# Substitutions in a minibinder against a DUF3224 protein

The target is a bacterial DUF3224 domain-containing protein.

Target sequence: MPFVTGEFEVAMKPESMSDVAAASGIGRMSLDKHYRGPLQAEGKGEMLAYMDRALGSGVYVAIERVTGALDGRSGSFLLHHTGVMTRGSPGLTVAVAPDSGSEQLAGLSGSLHIRIEGGKHYYDFEYAL

Starting binder sequence: SDKADLSIFFDFIILQGEVEAKKYGLSDQEMVDNVLKFLLNFAKAAKKNYGDEAGELHLEMIPIAMKKLKKRQQ

Here is the predicted structure of the unmutated complex.
């Protein structure tokens, strides 16, 4: 299985919740990412999140469309994210959504891990075509 | 990594702090104090439930989060 690493930058902006969910306590953010290295792409997505601030427990989900090139193969795919924090203990899963790859990335599967070193974001992406 | 996972939750708290400050007319200092208070509460929860090393991880990440918050206000 190919395994690639690189950097990315991310900008998050708060967005309005739908009218149905306005009083739910859930927050919505847009995601705008720029991937560099073997994955050379832009990520555009949405996040929904909730945190209990007294207990340090919460959850977020996100979906982002990644468009660009992976190891020189052009196309797009979706990443789905789930993060759970349990009284201060975090966990995150990031994976390619089933059958979301297009163009040269058709059939892509994989999982992605995020690292932070020196205040910079890095990805570790294991994938298969 | 736990650092990266934690950073994402901290980013959410920063954004929510900014939204609340705008909604309630809080000063920049009040917003900064509120965000810091919540991040310190998270560190306390981690220490209480999972021990000193878990709490220390939170404490390590707080200065990074607060730098992001202050940069966003410029």
């Amino acid at each position: 299985m190919p395994f690639v690493t690189g950097e990315f930058e991310v900008a998050m902006k708060p967005e309005s919740m739908s009218d149905v969910a306005a009083a739910s306590g859930i927050g919505r953010m847009s995601l705008d990412k720029h991937y560099r290295g073997p994955l050379q792409a832009e990520g555009k997505g949405e996040m929904l999140a909730y945190m209990d601030r007294a207990l340090g427990s919460g959850v977020y989900v996100a979906i982002e469309r990644v468009t660009g090139a992976l190891d020189g193969r052009s196309g797009s795919f979706l990443l789905h994210h789930t993060g759970v924090m349990t009284r201060g203990s975090p966990g995150l899963t990031v994976a390619v959504a089933p059958d979301s790859g297009s163009e040269q990335l058709a059939g892509l599967s994989g999982s992605l891990h995020i690292r932070i070193e020196g205040g910079k974001h890095y990805y570790d992406f294991e994938y298969a075509l | 990594s736990d650092k990266a996972d934690l950073s994402i939750f901290f980013d959410f708290i920063i954004l929510q702090g900014e939204v609340e400050a705008k909604k309630y007319g809080l000063s920049d200092q009040e917003m900064v104090d509120n965000v810091l208070k919540f991040l310190l509460n998270f560190a306390k929860a981690a220490k209480k439930n999972y021990g000193d090393e878990a709490g220390e991880l939170h404490l390590e990440m707080i200065p990074i989060a607060m730098k992001k918050l202050k940069k966003r206000q410029q």

All structures and outcomes here are computed predictions, and binding has not been measured.

## Trial 1: H58Y

Problem: The starting design is the first baseline. What does H58Y, in the binder's third helix, do to it?

Solution: The variant is predicted to bind worse. Like histidine, tyrosine rests against target Gly88 and hydrogen-bonds to its backbone. The cost may lie elsewhere, as binder Asp5 and Asn49 lose their hydrogen bonds to the target's Leu92 backbone and Arg87, respectively. His58 stays.

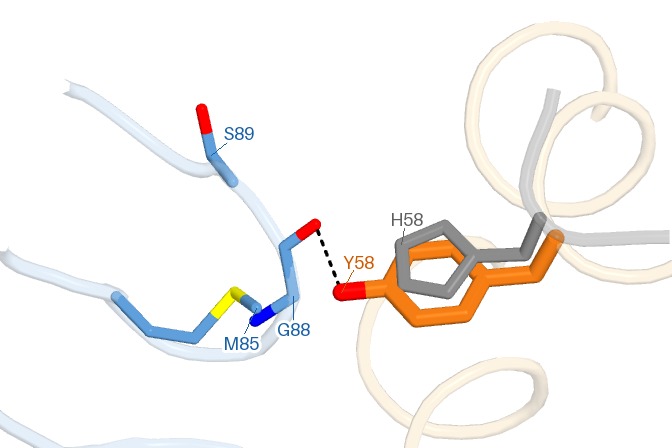
H58Y near target Met85, Gly88 and Ser89, with the old side chain gray, the new one orange and target residues blue. Here and below, any dashes link polar atoms that lie close in one sampled model; a bond that most other predictions lack is treated as absent in the text.

## Trial 2: F42Q

Problem: How does F42Q, which trades a ring in the second helix for a polar amide, fare?

Solution: Predicted binding is about the same, but the binder sits differently. Phe42 lies against target Met51, Gly56 and Met85, whereas Gln42 hydrogen-bonds to the backbone of target Val10. A tie between different poses does not show that glutamine suits the original site. The baseline stands.

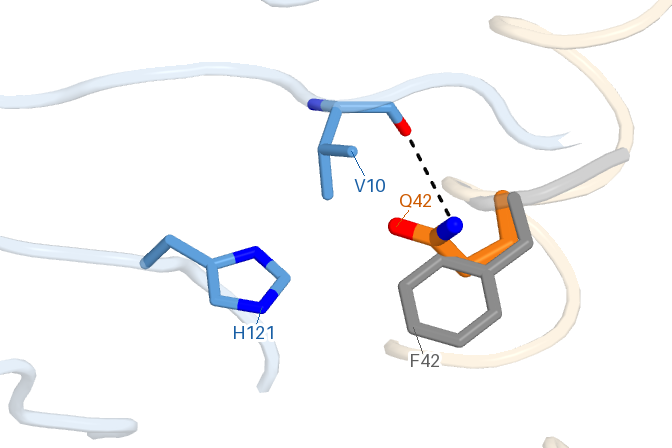
F42Q with target Val10 and His121, the old binder laid onto the new pose.

## Trial 3: I8V

Problem: What happens when I8V shortens a side chain in the first helix?

Solution: The design is predicted to bind about as well. Valine still reaches target Tyr60, so isoleucine's extra carbon appears dispensable. Binder Leu15 also picks up target Met29, without clear benefit, and Ile8 is kept.

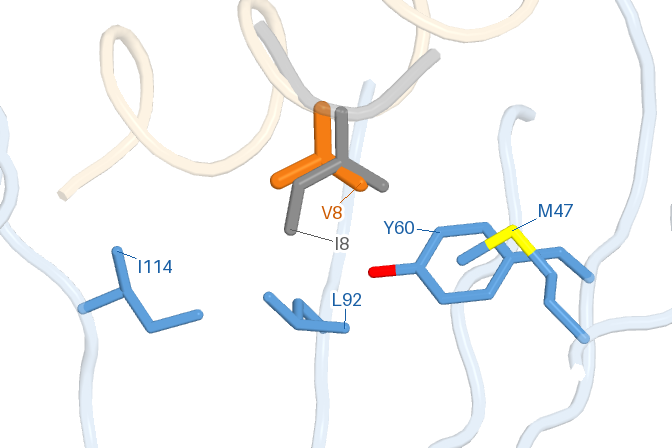
I8V among target Met47, Tyr60, Leu92 and Ile114.

## Trial 4: I13S

Problem: I13S puts a small polar residue in the first helix. With what result?

Solution: Predicted binding hardly moves. Neither isoleucine nor serine holds a steady contact with the target, yet the binder adopts another pose, a shift the contacts do not explain. The substitution is set aside.

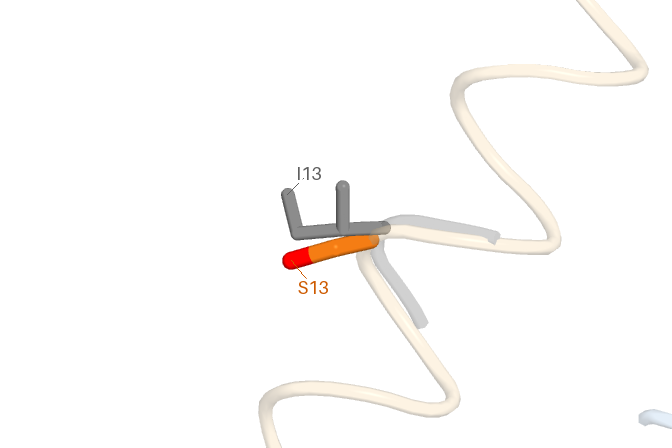
I13S, with the old binder laid onto the new pose and no target residue close enough to draw.

## Trial 5: H58L

Problem: How does an aliphatic residue in the third helix, H58L, compare with the baseline?

Solution: It is predicted to bind far worse. Leucine only grazes target Gly88, and its side chain cannot replace histidine's hydrogen bond to that backbone. Binder Asp5 also loses its bond to target Leu92, while binder Phe9 and Phe12 part from target Val59 and Gly27, respectively. Hydrogen bonding at position 58 probably matters, though tyrosine shows it is not sufficient. His58 remains.

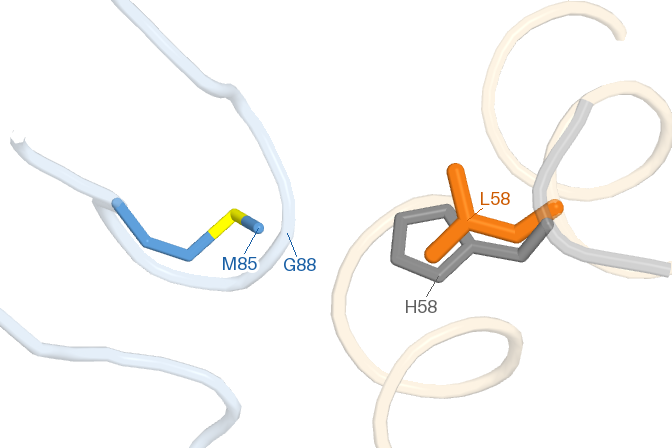
H58L beside target Met85 and Gly88.

## Trial 6: L6A

Problem: What comes of trimming a leucine early in the first helix with L6A?

Solution: The variant is predicted to bind much as before. Leu6 touches target Met85 and Pro90, and alanine keeps only Pro90. Gains elsewhere may compensate: binder His58 meets target Met85, and binder Asn41 hydrogen-bonds to the target's Arg53 backbone. The baseline is unchanged.

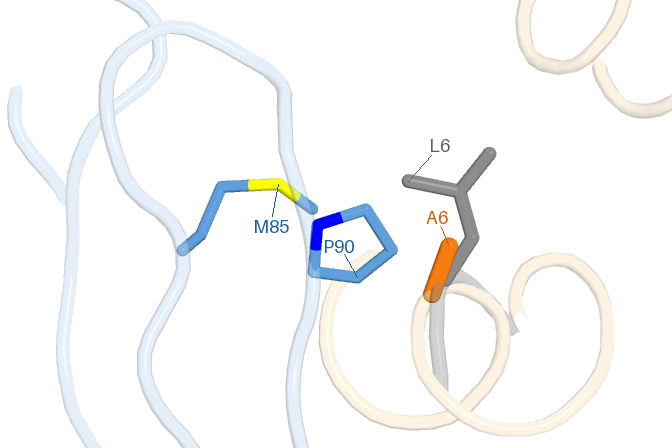
L6A next to target Met85 and Pro90.

## Trial 7: E20Y

Problem: E20Y removes a negative charge from the first helix. What is the effect?

Solution: Predicted binding stays level. The salt bridge from Glu20 to target Arg53 disappears and tyrosine finds no steady partner, while binder Phe38 gains target Met51. The bridge may contribute little, or the new contact may offset its loss. Glu20 is retained.

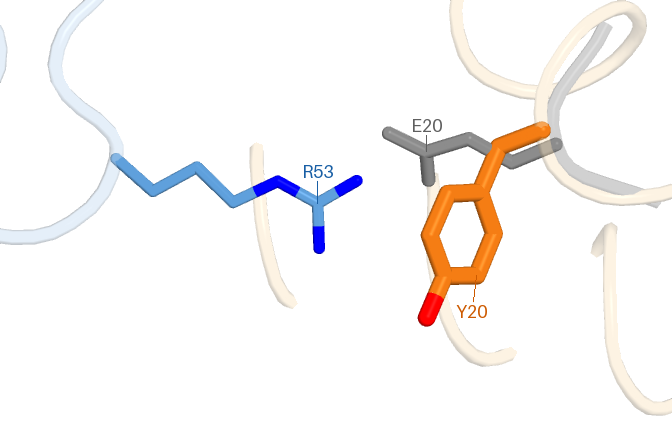
E20Y with target Arg53.

## Trial 8: I8M

Problem: Does a longer, flexible side chain in the first helix, I8M, make a difference?

Solution: The design is predicted to bind no better or worse. Methionine leans on target Tyr60 as isoleucine does, although binder Phe9 loses target Val59. Together with valine, this suggests that position 8 accepts several hydrophobic shapes. Ile8 stays.

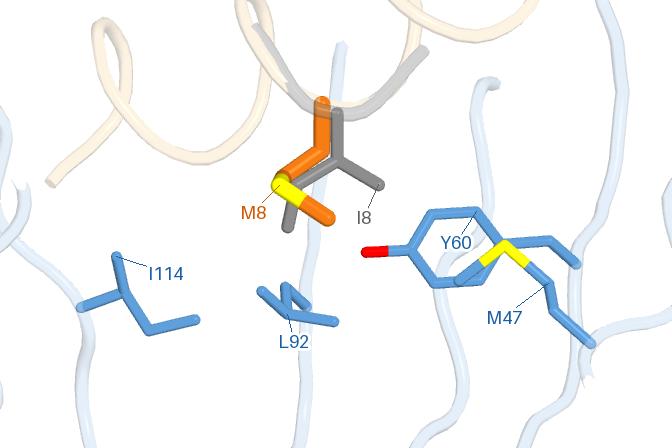
I8M among target Met47, Tyr60, Leu92 and Ile114.

## Trial 9: A46Q

Problem: What does A46Q, a larger and more polar residue in the second helix, bring?

Solution: This variant is predicted to bind far worse. Ala46 sits against target Gly88, but with glutamine the binder cannot be placed reliably, so there are no new contacts to interpret. Glycine permits a close approach, which plausibly leaves little room for a long side chain. Alanine is kept.

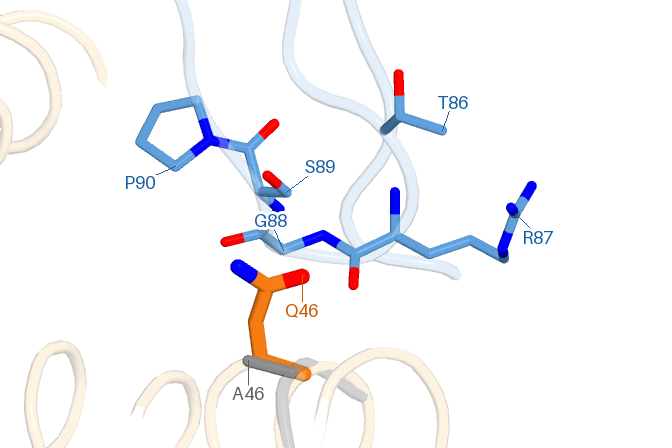
A46Q laid onto the earlier design's pose, with target Thr86, Arg87, Gly88, Ser89 and Pro90.

## Trial 10: D5T

Problem: How does the design respond to D5T, near the start of the first helix?

Solution: It is predicted to bind better. Threonine keeps aspartate's contacts with target Pro90, Gly91 and Leu92 but gives up the hydrogen bond to the Leu92 backbone. A neutral, methyl-bearing residue may suit this largely nonpolar patch more than a charge does. Binder Phe9 gains target Gly58, binder Leu15 gains target Met29, and the hydrogen bond to target Arg87 passes from binder Asn49 to Tyr50. D5T enters the baseline.

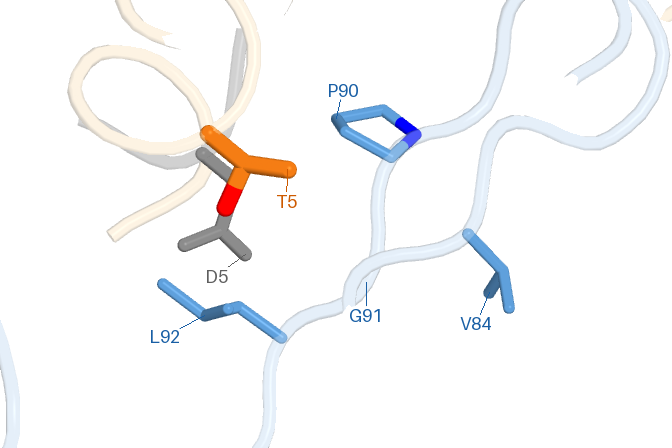
D5T with target Val84, Pro90, Gly91 and Leu92.

## Trial 11: L6I

Problem: With binder Thr5 in place, what does the neighboring substitution L6I do?

Solution: Better binding is predicted. Isoleucine keeps target Pro90 and lets go of Met85, while binder Tyr50 gains target Gly88 and loses its hydrogen bond to Arg87. Alanine also touches only Pro90, without benefit on the earlier baseline, so the contacts alone do not explain the gain. The baseline becomes D5T/L6I.

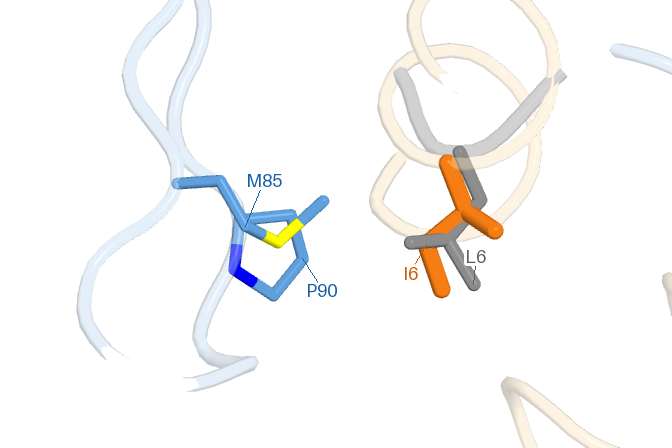
L6I next to target Met85 and Pro90.

## Trial 12: F9K

Problem: F9K exchanges a ring in the first helix for a positively charged chain. What follows?

Solution: The design is predicted to bind far worse. Phe9 nestles among target Met51, Gly58, Val59, Tyr60, Gly83, Val84 and Met85, and with lysine no dependable binding arrangement emerges. This hydrophobic strand surface probably favors a broad ring and offers nothing to balance a buried charge. Phe9 stays.

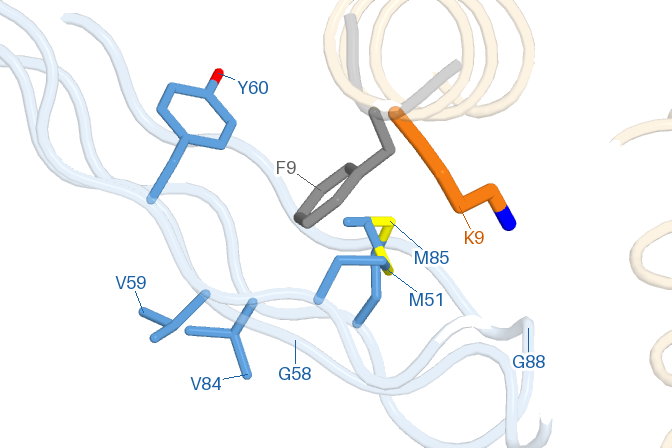
F9K with target Met51, Gly58, Val59, Tyr60, Val84, Met85 and Gly88.

## Trial 13: D2K

Problem: What is the effect of D2K, a charge reversal at the start of the first helix?

Solution: Little changes in predicted binding. Both residues touch target Pro90, which suggests that this contact is indifferent to the sign of the charge. Binder Leu15 loses target Met29, and the baseline keeps Asp2.

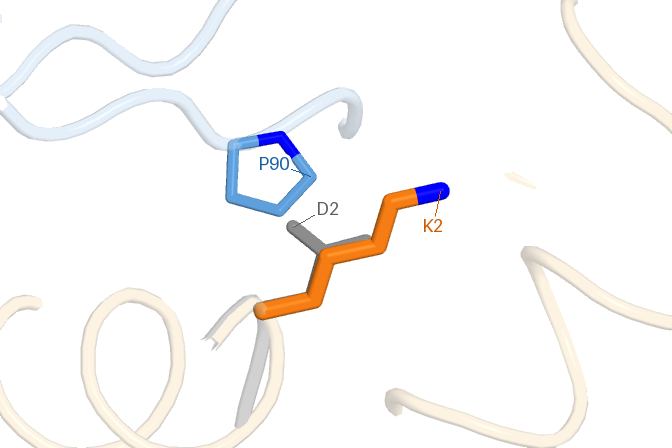
D2K beside target Pro90.

## Trial 14: Y50H

Problem: How does a smaller ring in the second helix, Y50H, fare?

Solution: It is predicted to bind about equally well. Histidine preserves the hydrogen bond to the target's Thr86 backbone and the contact with Ser89, and trades packing against Arg87 and Gly88 for a bond to the Arg87 backbone. Either polar ring seems to serve. Elsewhere, binder Gln16 and Phe42 gain target Arg53, while binder Leu15 and Phe42 lose target Met29 and Met51, respectively. Tyr50 remains.

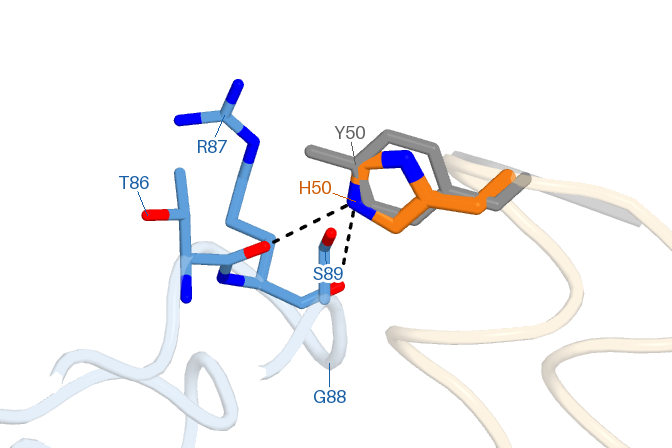
Y50H with target Thr86, Arg87, Gly88 and Ser89.

## Trial 15: F42Q

Problem: What does F42Q do in the second helix now that the baseline carries D5T/L6I?

Solution: Here it is predicted to bind far worse. Again the pose changes, and the ring's contacts with target Met51, Gly56 and Met85 give way to a hydrogen bond with the Val10 backbone. The improved baseline may simply have more to lose by leaving its pose. Phe42 is retained.

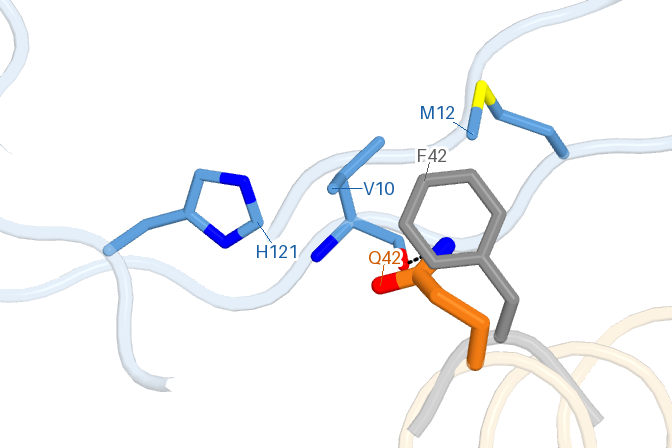
F42Q with target Val10, Met12 and His121, the old binder laid onto the new pose.

## Trial 16: V19L

Problem: Does V19L, which adds a carbon late in the first helix, alter anything?

Solution: Predicted binding is essentially unchanged. Leucine meets target Pro14 just as valine does and reaches nothing new. Binder Tyr50 regains its hydrogen bond to target Arg87 but leaves Gly88, and binder Leu15 loses target Met29. The substitution is not carried forward.

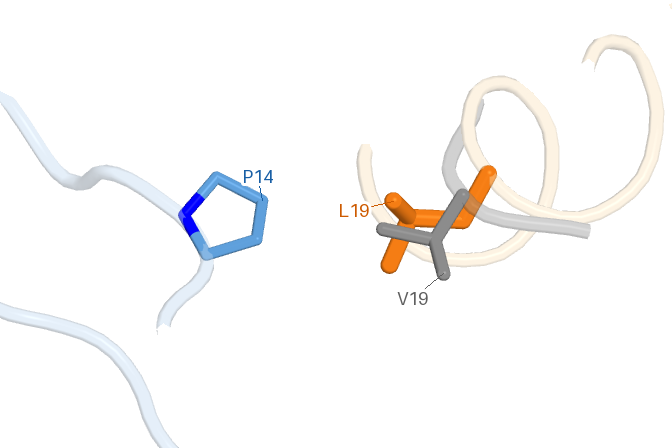
V19L beside target Pro14.

## Trial 17: F12L

Problem: F12L replaces a ring midway along the first helix with a branched chain. How does it compare?

Solution: The variant is predicted to bind better. Phe12 contacts target Gly27, Met29, Ala49 and Met51, whereas leucine drops Gly27 and adds target Met12, Met47 and Tyr60. Its shape may fit more snugly among these methionines. Binder Gln16 and Phe42 also gain target Arg53, while binder Leu15, Phe42 and Tyr50 lose target Met29, Met51 and Arg87, respectively. F12L joins the baseline.

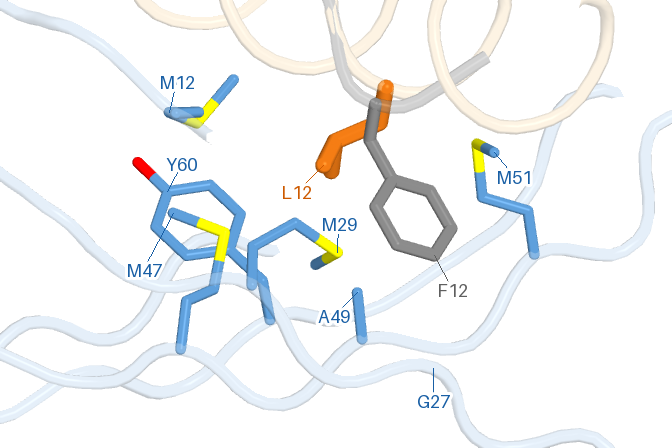
F12L among target Met12, Gly27, Met29, Met47, Ala49, Met51 and Tyr60.

## Trial 18: F9L

Problem: What about the same exchange one helical turn earlier, F9L?

Solution: Far worse binding is predicted. Leucine holds target Met51, Tyr60 and Met85 but misses Gly58, Val59, Gly83 and Val84. A flat ring can probably lie over the backbone exposed by these glycines in a way leucine cannot. Binder Thr5 and Leu12 lose target Leu92 and Ala49, respectively. New contacts from binder Lys3 and Ser7 to target Ile116, and a Thr5 hydrogen bond to the target's Gly91 backbone, do not compensate. Phe9 is kept.

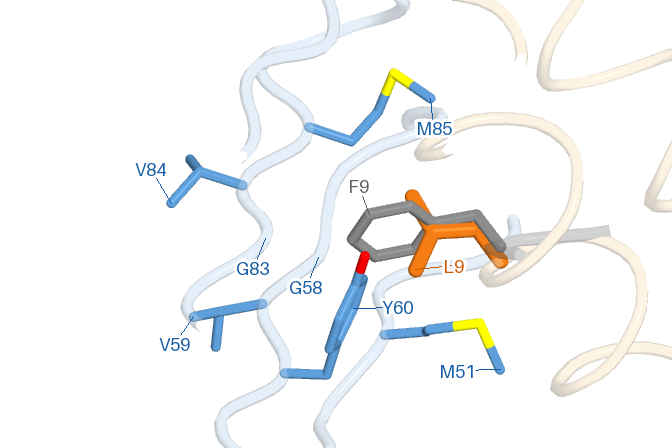
F9L with target Met51, Gly58, Val59, Tyr60, Gly83, Val84 and Met85.

## Trial 19: A46L

Problem: How does A46L, a larger hydrophobic residue in the second helix, affect the design?

Solution: It is predicted to bind far worse. Leucine still touches target Gly88, but binder Ser1 loses its hydrogen bond to the target's Ile114 backbone, and binder Thr5 and Phe9 lose target Leu92 and Gly83, respectively. In return, Thr5 bonds to the target's Gly91 backbone, and binder Ile8 and Phe42 reach target Met47 and Met51. Since glutamine also fares badly, bulk is the likely problem. Ala46 stays.

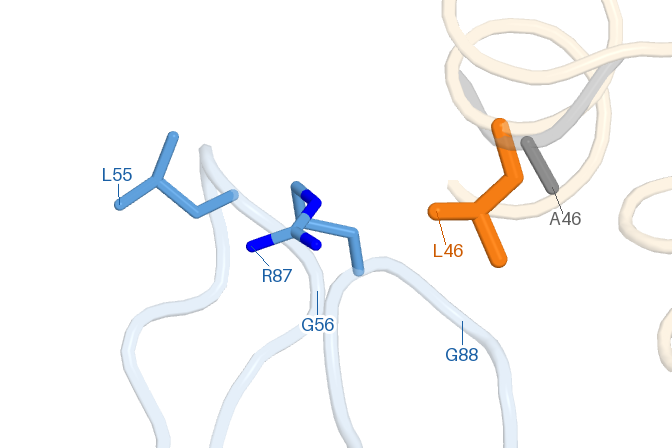
A46L with target Leu55, Gly56, Arg87 and Gly88, the old binder laid onto the new pose.

## What the target wants from a binder

The best design carries D5T/L6I/F12L. It is predicted to bind far better than the start, and its interface is modelled with confidence.

Final binder sequence: SDKATISIFFDLIILQGEVEAKKYGLSDQEMVDNVLKFLLNFAKAAKKNYGDEAGELHLEMIPIAMKKLKKRQQ

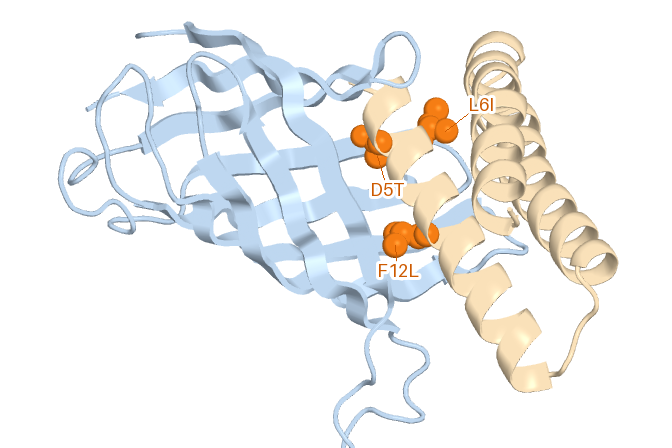
The whole final complex, with the target pale blue, the binder pale orange and the side chains that differ from the start as orange spheres.

The predictions favor a first helix that lays well-matched hydrophobic side chains across the target's methionine-rich strands. Binder position 9 calls for phenylalanine over target Gly58 and Gly83, while position 12 prefers leucine among the methionines. Near target Pro90, threonine is favored over aspartate at binder position 5, and isoleucine over leucine at 6.

In the binder's other helices, the predictions favor Phe42 against target Gly56 and Met85, a small Ala46 against target Gly88, and His58 hydrogen-bonded to that glycine's backbone. Binder positions 2, 8, 19, 20 and 50 tolerate the substitutions tried.

The changes to avoid, on these predictions, are lysine or leucine at binder position 9, added bulk at 46, and leucine or, less severely, tyrosine at 58. Glutamine at 42 and serine at 13 also warrant caution, because they can change the pose even when predicted binding looks the same.